A nanobody against the putative HTH-type transcriptional regulator YybR

The site on YybR, a putative helix-turn-helix transcriptional regulator from the PVC group of bacteria, poses a mixed chemical problem. Its helices carry hydrophobic side chains among lysines, while the neighbouring strands and loops offer hydroxyls, rings and charges of both signs. A binder has to cover the greasy parts while compensating the polar groups for any water it displaces.

The target sequence is: MQVSVFMTSPKPKVSVMKPESHRSPCPVACTLDLIGDKWTLLVVRDLALGKSHFSEFQKSPEGIATNILSNRLARLLEHGIVEKYPSETIPSREAYRLTKKGKTLKPILKSIFNWGLKYIEGTKPFDEMEQTS

The starting nanobody is: QVQLQESGGGSVQAGGSLRLSCVASGSTSGIRLYDWYRQAPGKQRELVAGIYTNGNTNYGDFVKGRFTISRDNAKNTVYLQMDSLKPEDTAVYYCAAETLFGDSPEPDYWGHGTQVTVSS

Predicted starting complex, target first:
Amino acid sequence: MQVSVFMTSPKPKVSVMKPESHRSPCPVACTLDLIGDKWTLLVVRDLALGKSHFSEFQKSPEGIATNILSNRLARLLEHGIVEKYPSETIPSREAYRLTKKGKTLKPILKSIFNWGLKYIEGTKPFDEMEQTS
Amino acid sequence: QVQLQESGGGSVQAGGSLRLSCVASGSTSGIRLYDWYRQAPGKQRELVAGIYTNGNTNYGDFVKGRFTISRDNAKNTVYLQMDSLKPEDTAVYYCAAETLFGDSPEPDYWGHGTQVTVSS
């Protein structure tokens, strides 16, 4: 059977697969669709700093709302960036940690941190923010 | 640069205990996580325990409460208390350290390792 290669697929009546696709196949765009909001990389930062419980993420100075935090953790879990494990300090509660895949985001965080430190007035190195005592 | 020096390894009978120490020196201010890893002959290196500088801890599933990681901030020393040791715990144990923004998902610094041998 010869397929009509001259015909473009009718754009609006294709399967529902189209709405669940990324905006484009560009890796930068796809990455931003996953981590490009105001909150997701801050959750990753907090996990890399050793925070593990939901309440610890809520205490970060940026003030993430509960519903947003829940949504971002769920997305990170879905994509294998974060995993749950039983809390060692609060029985029956779940804790969160970065997976090996999730740890691959650390160089990205470093680049964002360094660019911000160099070009955005008023930002500080972590050492200055942490060494107040 | 950071140097990590393990000590406290040795031979014990099954059911015994050992305490490993890891002293960190050099430019340690950027470290956020200290780990113990182990590698038995013919096996891949595996995480035993980790302690973040905020005090939160993480353990490998095989530990099942037998090991405890702790840290003395004033001495820049991390400890691994190993109780109820089994022959399968026989391995070289490595101290490792991770910075927040390391260039790799792997630990940034490694010690030379200390041998732990558990006899049946």

Numbering is sequential along each chain and follows no antibody scheme. All structures and binding outcomes here are computed predictions, not measurements. Each mutant makes one edit to the running best nanobody and is compared with it.

Does T57S weaken or strengthen the grip on the target? The binder's Thr57, in CDR2, only grazes target Tyr85 and Glu88. The predicted grip is essentially unchanged, and the starting design remains the running best. Serine keeps a faint contact with Tyr85, which suggests that threonine's methyl group contributes little in this setting.

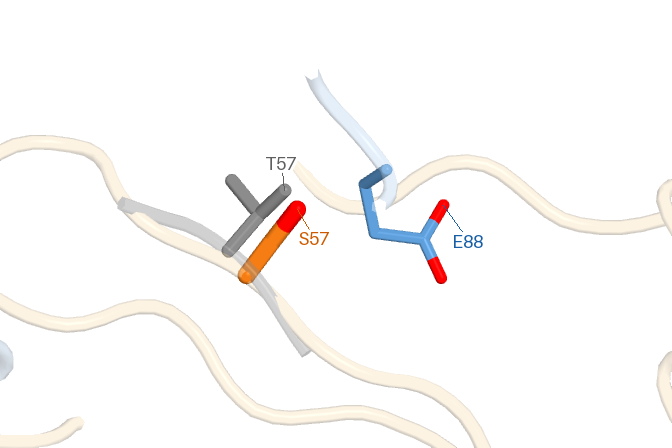
T57S is shown with target Glu88, with the old side chain gray, the new one orange and target residues blue, as in every close-up. Here and below, any dashes link polar atoms that lie close in one sampled model; the discussion ignores those that don't recur across predictions.

Is G102E a help, a hindrance or neither? The binder's Gly102, in CDR3, lies at the very edge of contact with target Lys106 and Pro107. The edit is a predicted hindrance, so glycine stays. The mutant cannot be placed on the target with confidence, leaving no reliable contacts to explain the result.

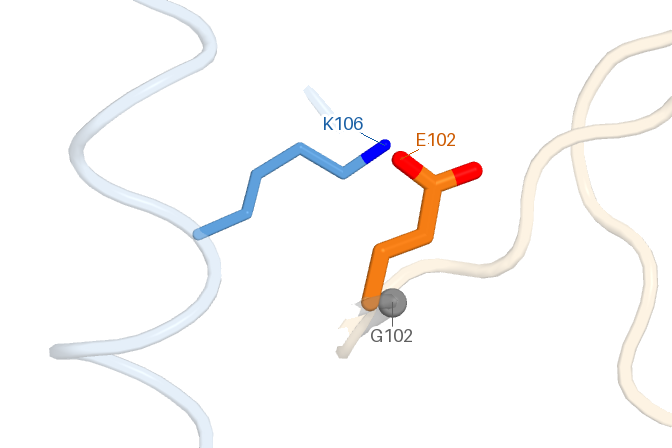
G102E is shown with target Lys106.

Would I regret ordering N58W? The binder's Asn58, in CDR2, hydrogen bonds to target Arg97. No, predicted binding improves, and this mutant becomes the running best. Tryptophan rests against target Tyr85 and Arg97. Its broad ring suits both an aromatic neighbour and arginine's flat, charged end. That probably outweighs the packing lost elsewhere, between binder Tyr52 and target Leu49 and between binder Pro105 and target Lys103.

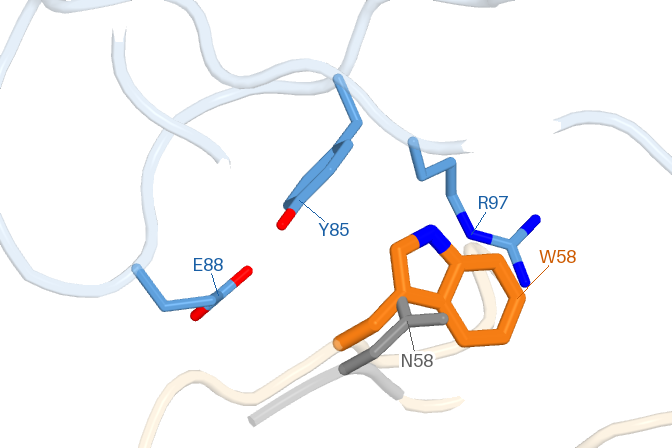
N58W is shown with target Tyr85, Glu88 and Arg97.

Does P105Q bind better than the running best? The binder's Pro105, in CDR3, now sits against target Lys100 and Thr104. No, predicted binding declines sharply, and the edit is dropped. No trustworthy arrangement of the complex emerges, so contacts give no explanation. One possibility is that proline's ring, which restricts the backbone, holds CDR3 in a shape that flexible glutamine cannot maintain.

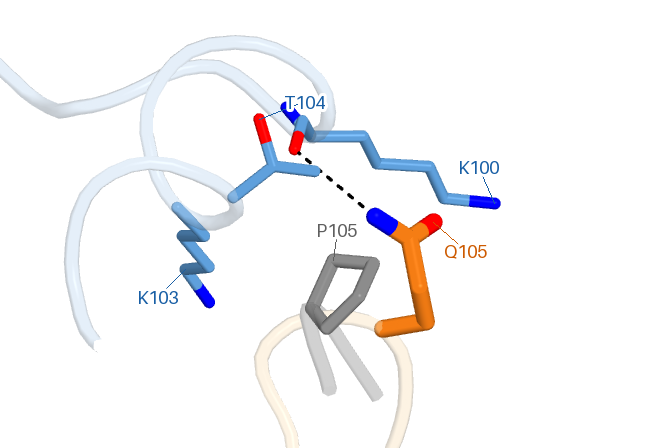
P105Q is shown with target Lys100, Lys103 and Thr104.

What happens to binding with L100F? The binder's Leu100, in CDR3, nestles against target Ala48, Leu49 and Phe126. Modelled binding stays put, and leucine is retained. Phenylalanine keeps those partners and also reaches target Arg45. The patch seems to accept either hydrophobic side chain, and an added contact need not bring an advantage.

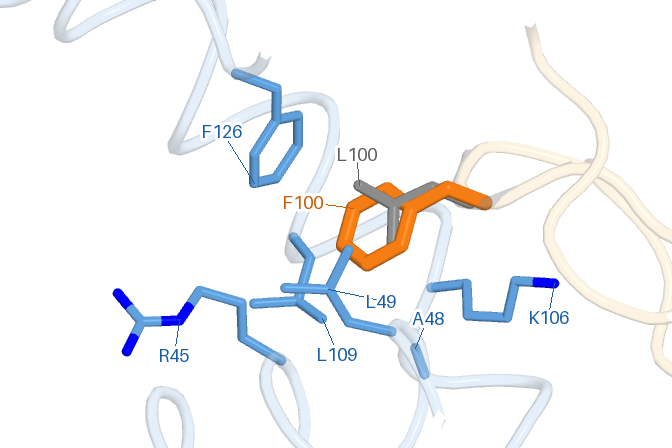
L100F is shown with target Arg45, Ala48, Leu49, Lys106, Leu109 and Phe126.

Does F101M tighten or loosen the binder's hold? Its Phe101, in CDR3, lies against target Leu109, Lys110 and Phe113. The predicted hold loosens greatly, so phenylalanine stays. Methionine touches target Lys110, Phe113 and Phe126 but misses Leu109. Binder Tyr52 regains target Leu49 and binder Pro105 regains target Lys103, without rescuing the mutant. Hydrophobicity alone appears insufficient here: a rigid, flat ring probably fills this space better than a thin, flexible chain.

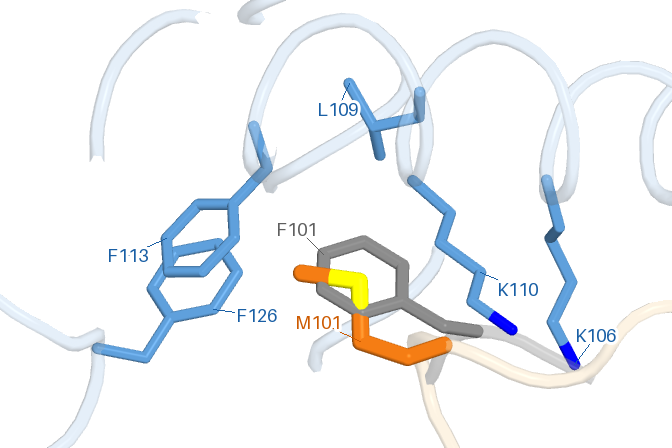
F101M is shown with target Lys106, Leu109, Lys110, Phe113 and Phe126.

What is the verdict on D103E: help, hindrance or neither? The binder's Asp103, in CDR3, forms a salt bridge with target Lys110. Neither, really, according to the prediction, and aspartate remains. The longer glutamate gives up the bridge and merely brushes target Pro107 and Lys110. This suggests that the bridge is worth little, as is common when water competes for both charges.

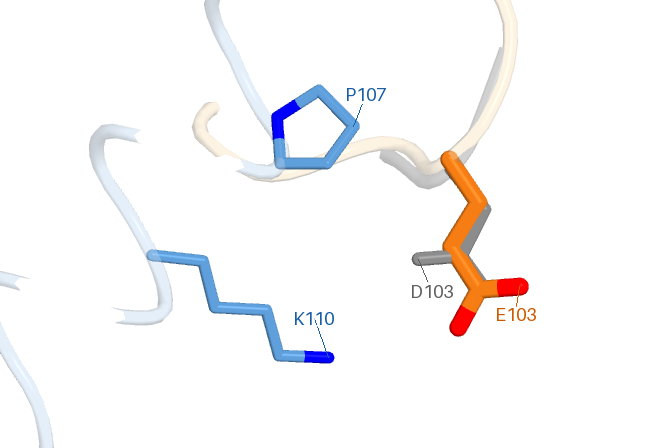
D103E is shown with target Pro107 and Lys110.

Is Y52G an order I would regret? The binder's Tyr52, in CDR2, leans on target Gly50. Probably, since predicted binding gets worse, and the edit is left behind. Glycine makes no lasting contact with the target, and binder Asn54 also loses its packing against Gly50. The tyrosine ring may both cover the target's backbone and support its own neighbours in the loop.

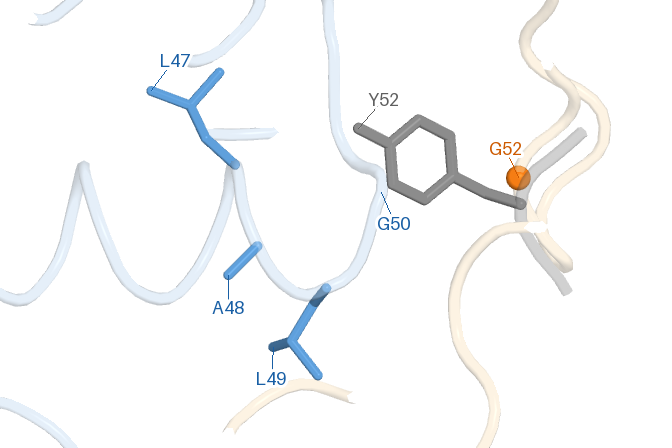
Y52G is shown with target Leu47, Ala48, Leu49 and Gly50.

Compared with the running best, does Y59R improve binding? The binder's Tyr59, in CDR2, rests on target Glu88. Yes, computed binding improves, and Y59R is carried forward alongside N58W. Arginine keeps the packing and adds a salt bridge to Glu88, while its backbone hydrogen bonds to the same residue. Binder Thr57 gains a hydrogen bond to Glu88 too. A complementary charge probably helps settle this stretch of CDR2 against the target's loop.

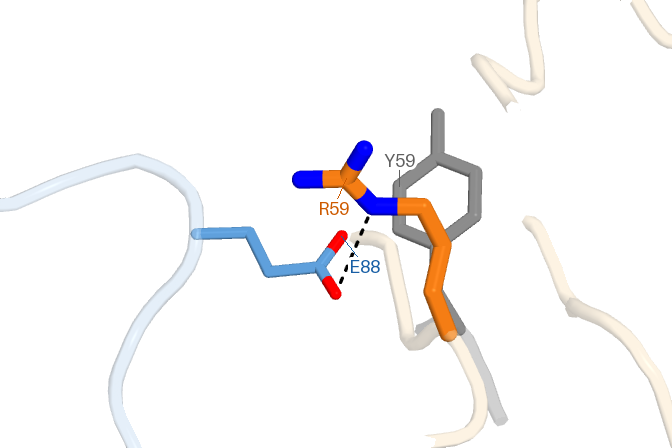
Y59R is shown with target Glu88.

If T57P is introduced, what happens to binding? The binder's Thr57 now hydrogen bonds to target Glu88 and, through its backbone, to target Tyr85. Predicted binding decreases, and threonine is kept. Proline touches target Glu88 and Thr89 but makes neither bond, and binder Arg59 loses its backbone bond and packing with Glu88. Proline lacks the hydroxyl and backbone NH shared by threonine and the serine tolerated earlier, and its ring may also distort this segment.

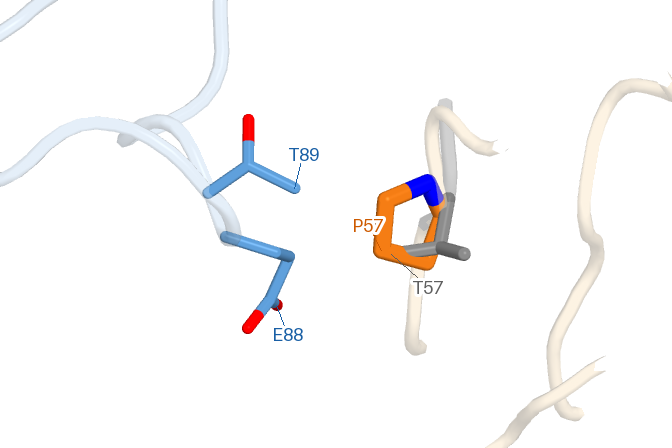
T57P is shown with target Glu88 and Thr89.

Does P105F strengthen or weaken the grip? The binder's Pro105 still contacts target Lys100 and Thr104. The edit weakens the modelled grip and is not kept. Phenylalanine meets the same residues, so the contacts do not explain the loss. With both a polar and an aromatic replacement faring worse, proline's compact shape or backbone restraint is the likelier asset.

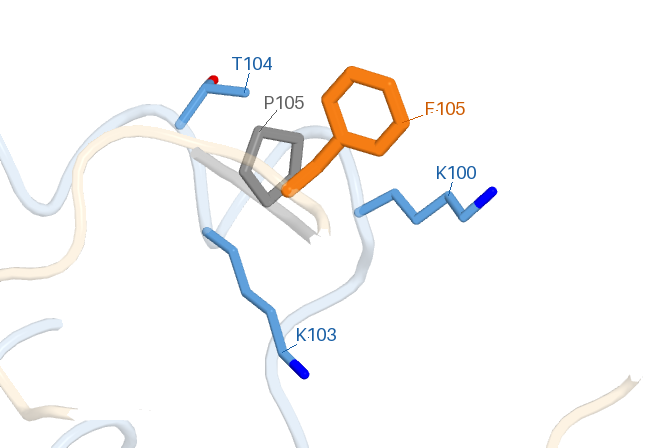
P105F is shown with target Lys100, Lys103 and Thr104.

Does N56E count as a help, a hindrance or neither? The binder's Asn56, in CDR2, touches target Ser52 and hydrogen bonds to target Glu56 and the backbone of target Gly50. It is a predicted help, and joins N58W and Y59R in the running best. The new glutamate fits among target Ser52, His53, Ser87, Thr89 and Ala95. It hydrogen bonds to His53, Ser87 and Thr89, and to the target backbone at Glu88 and Thr89.

The likely reason is that the longer side chain delivers a carboxylate into a pocket of hydrogen bond donors, which can stand in for the water around its charge. Nearby, binder Thr53 gains a bond to the backbone of target Leu49, and binder Asn54 gains bonds to target Ser52 and Glu56. These gains apparently outweigh the lost packing of binder Asn54 on target Gly50 and of binder Leu100 on target Phe126.

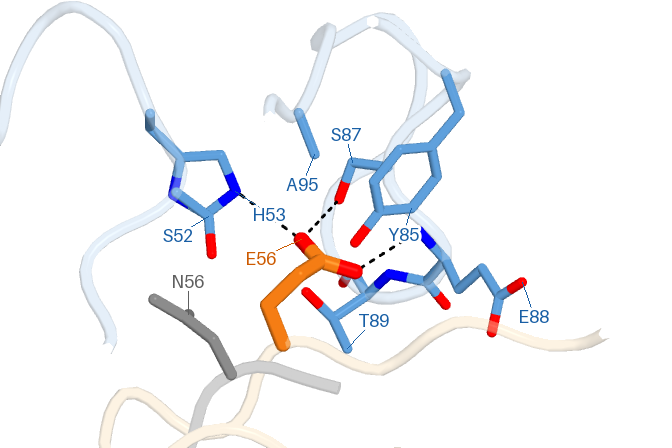
N56E is shown with target Ser52, His53, Tyr85, Ser87, Glu88, Thr89 and Ala95.

Would I be sorry to have ordered E98V? The binder's Glu98, in CDR3, lies along target Lys103 and forms a salt bridge with it. Probably, as predicted binding gets far worse, and glutamate stays. The mutant's position on the target is too uncertain to read contacts from. Valine is short, branched and uncharged, so losing the lysine pairing is a plausible cause, though a change in loop shape could also contribute.

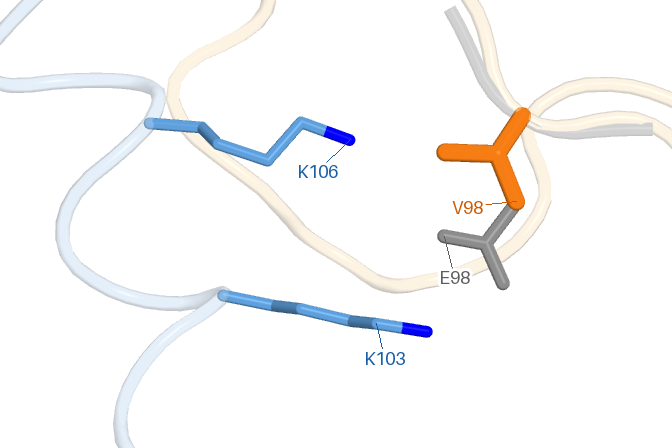
E98V is laid onto the earlier design's pose, with target Lys103 and Lys106.

Does the E56S version improve on the running best? The binder's Glu56 occupies the polar pocket around target His53, Ser87 and Thr89. No, predicted binding falls steeply, and the edit is discarded. Serine bonds only to the backbone of target Gly50, a partner that asparagine also used. Binder Asn54 and Leu100 recover their earlier packing, but binder Arg32 and Thr53 lose their contacts with target Leu49, and Asn54 loses its bond to target Ser52. Polarity alone seems inadequate without glutamate's reach and charge.

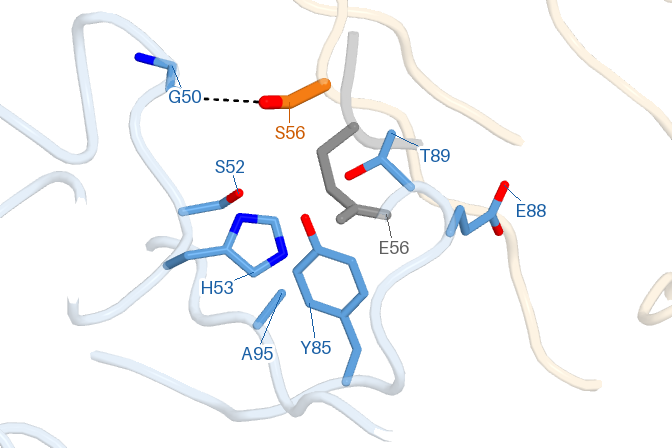
E56S is shown with target Gly50, Ser52, His53, Tyr85, Glu88, Thr89 and Ala95.

What does G102E do to binding now that CDR2 has changed? The binder's Gly102 still only skims target Lys106 and Pro107. Computed binding decreases, so glycine is retained. This time the glutamate forms a salt bridge with Lys106, which leaves the loss unexplained by its contacts. Since the edit fares worse in both backgrounds, the loop may need glycine's small size or backbone freedom.

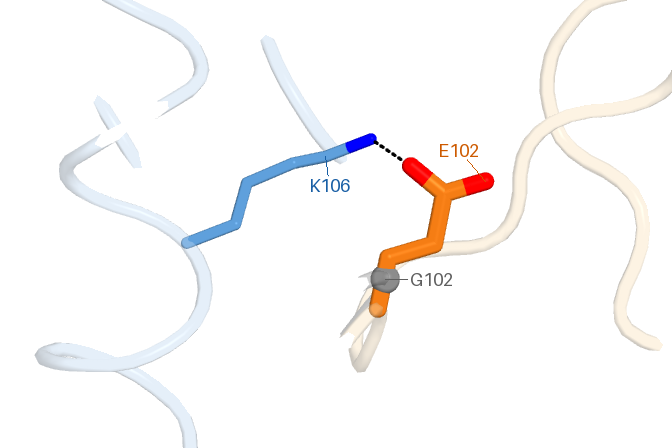
G102E is shown in this background with target Lys106.

Does W58D loosen or tighten the grip? The binder's Trp58 covers target Tyr85 and Arg97, and its backbone hydrogen bonds to target Glu88. The predicted grip is much looser, and tryptophan stays. Aspartate touches Arg97 and forms a salt bridge with it, but leaves Tyr85 and brings its negative charge close to target Glu83. Binder Glu56 gains packing on Tyr85 and binder Thr57 a backbone bond to Arg97, while binder Tyr52, Thr53 and Asn54 lose interactions with target Gly50, Leu49 and Glu56, respectively. Lost ring packing, repulsion and a shifted loop probably cost more than the bridge returns.

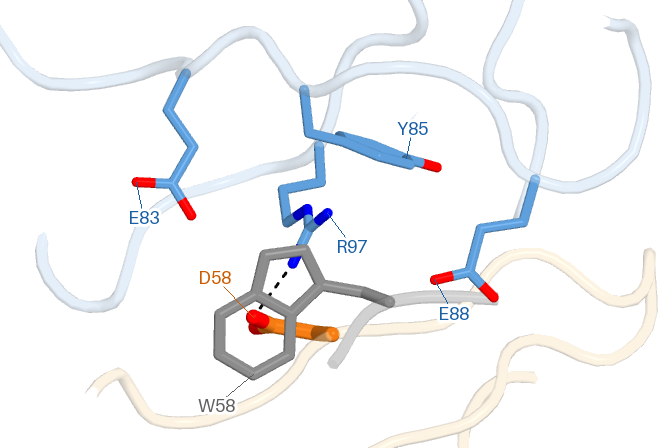
W58D is shown with target Glu83, Tyr85, Glu88 and Arg97.

The best design overall carries N56E, N58W and Y59R, all in CDR2. It is predicted to bind far better than the starting nanobody, and its interface is modelled with confidence.

Its sequence is: QVQLQESGGGSVQAGGSLRLSCVASGSTSGIRLYDWYRQAPGKQRELVAGIYTNGETWRGDFVKGRFTISRDNAKNTVYLQMDSLKPEDTAVYYCAAETLFGDSPEPDYWGHGTQVTVSS

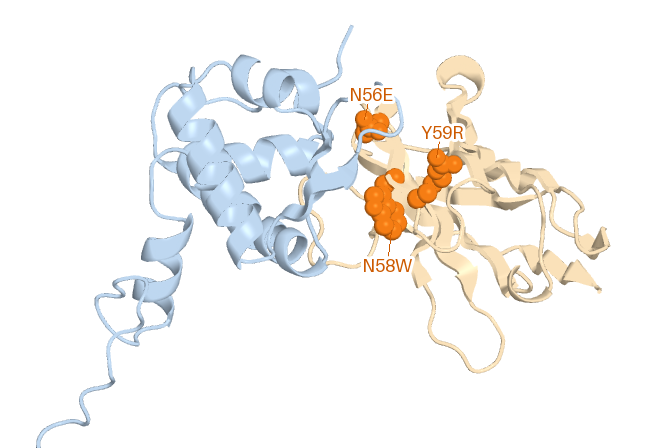
The whole final complex is shown with the target pale blue, the binder pale orange and the side chains that differ from the start as orange spheres.

Against this target, the predictions favor a CDR2 with glutamate at 56 to reach the donors around target His53, Ser87 and Thr89, tryptophan at 58 to cover target Tyr85 and Arg97, and arginine at 59 to pair with target Glu88. In support, they favor the binder's tyrosine ring at 52 and a residue at 57 that can hydrogen bond through both side chain and backbone.

In CDR3, they favor the binder's Glu98 opposite target Lys103 and an aromatic ring at 101 against target Leu109, Lys110 and Phe113, along with the binder's Gly102 and Pro105, probably for loop shape. There is some latitude at binder position 100, which takes leucine or phenylalanine, and at 103, which takes either acid.

The predictions argue against shortening the binder's side chain at 56, giving up the rings at 52, 58 or 101, and placing proline at 57 or valine at 98. They also discourage adding an acid merely because a target lysine or arginine is near: at binder positions 58 and 102, a salt bridge forms and predicted binding still falls.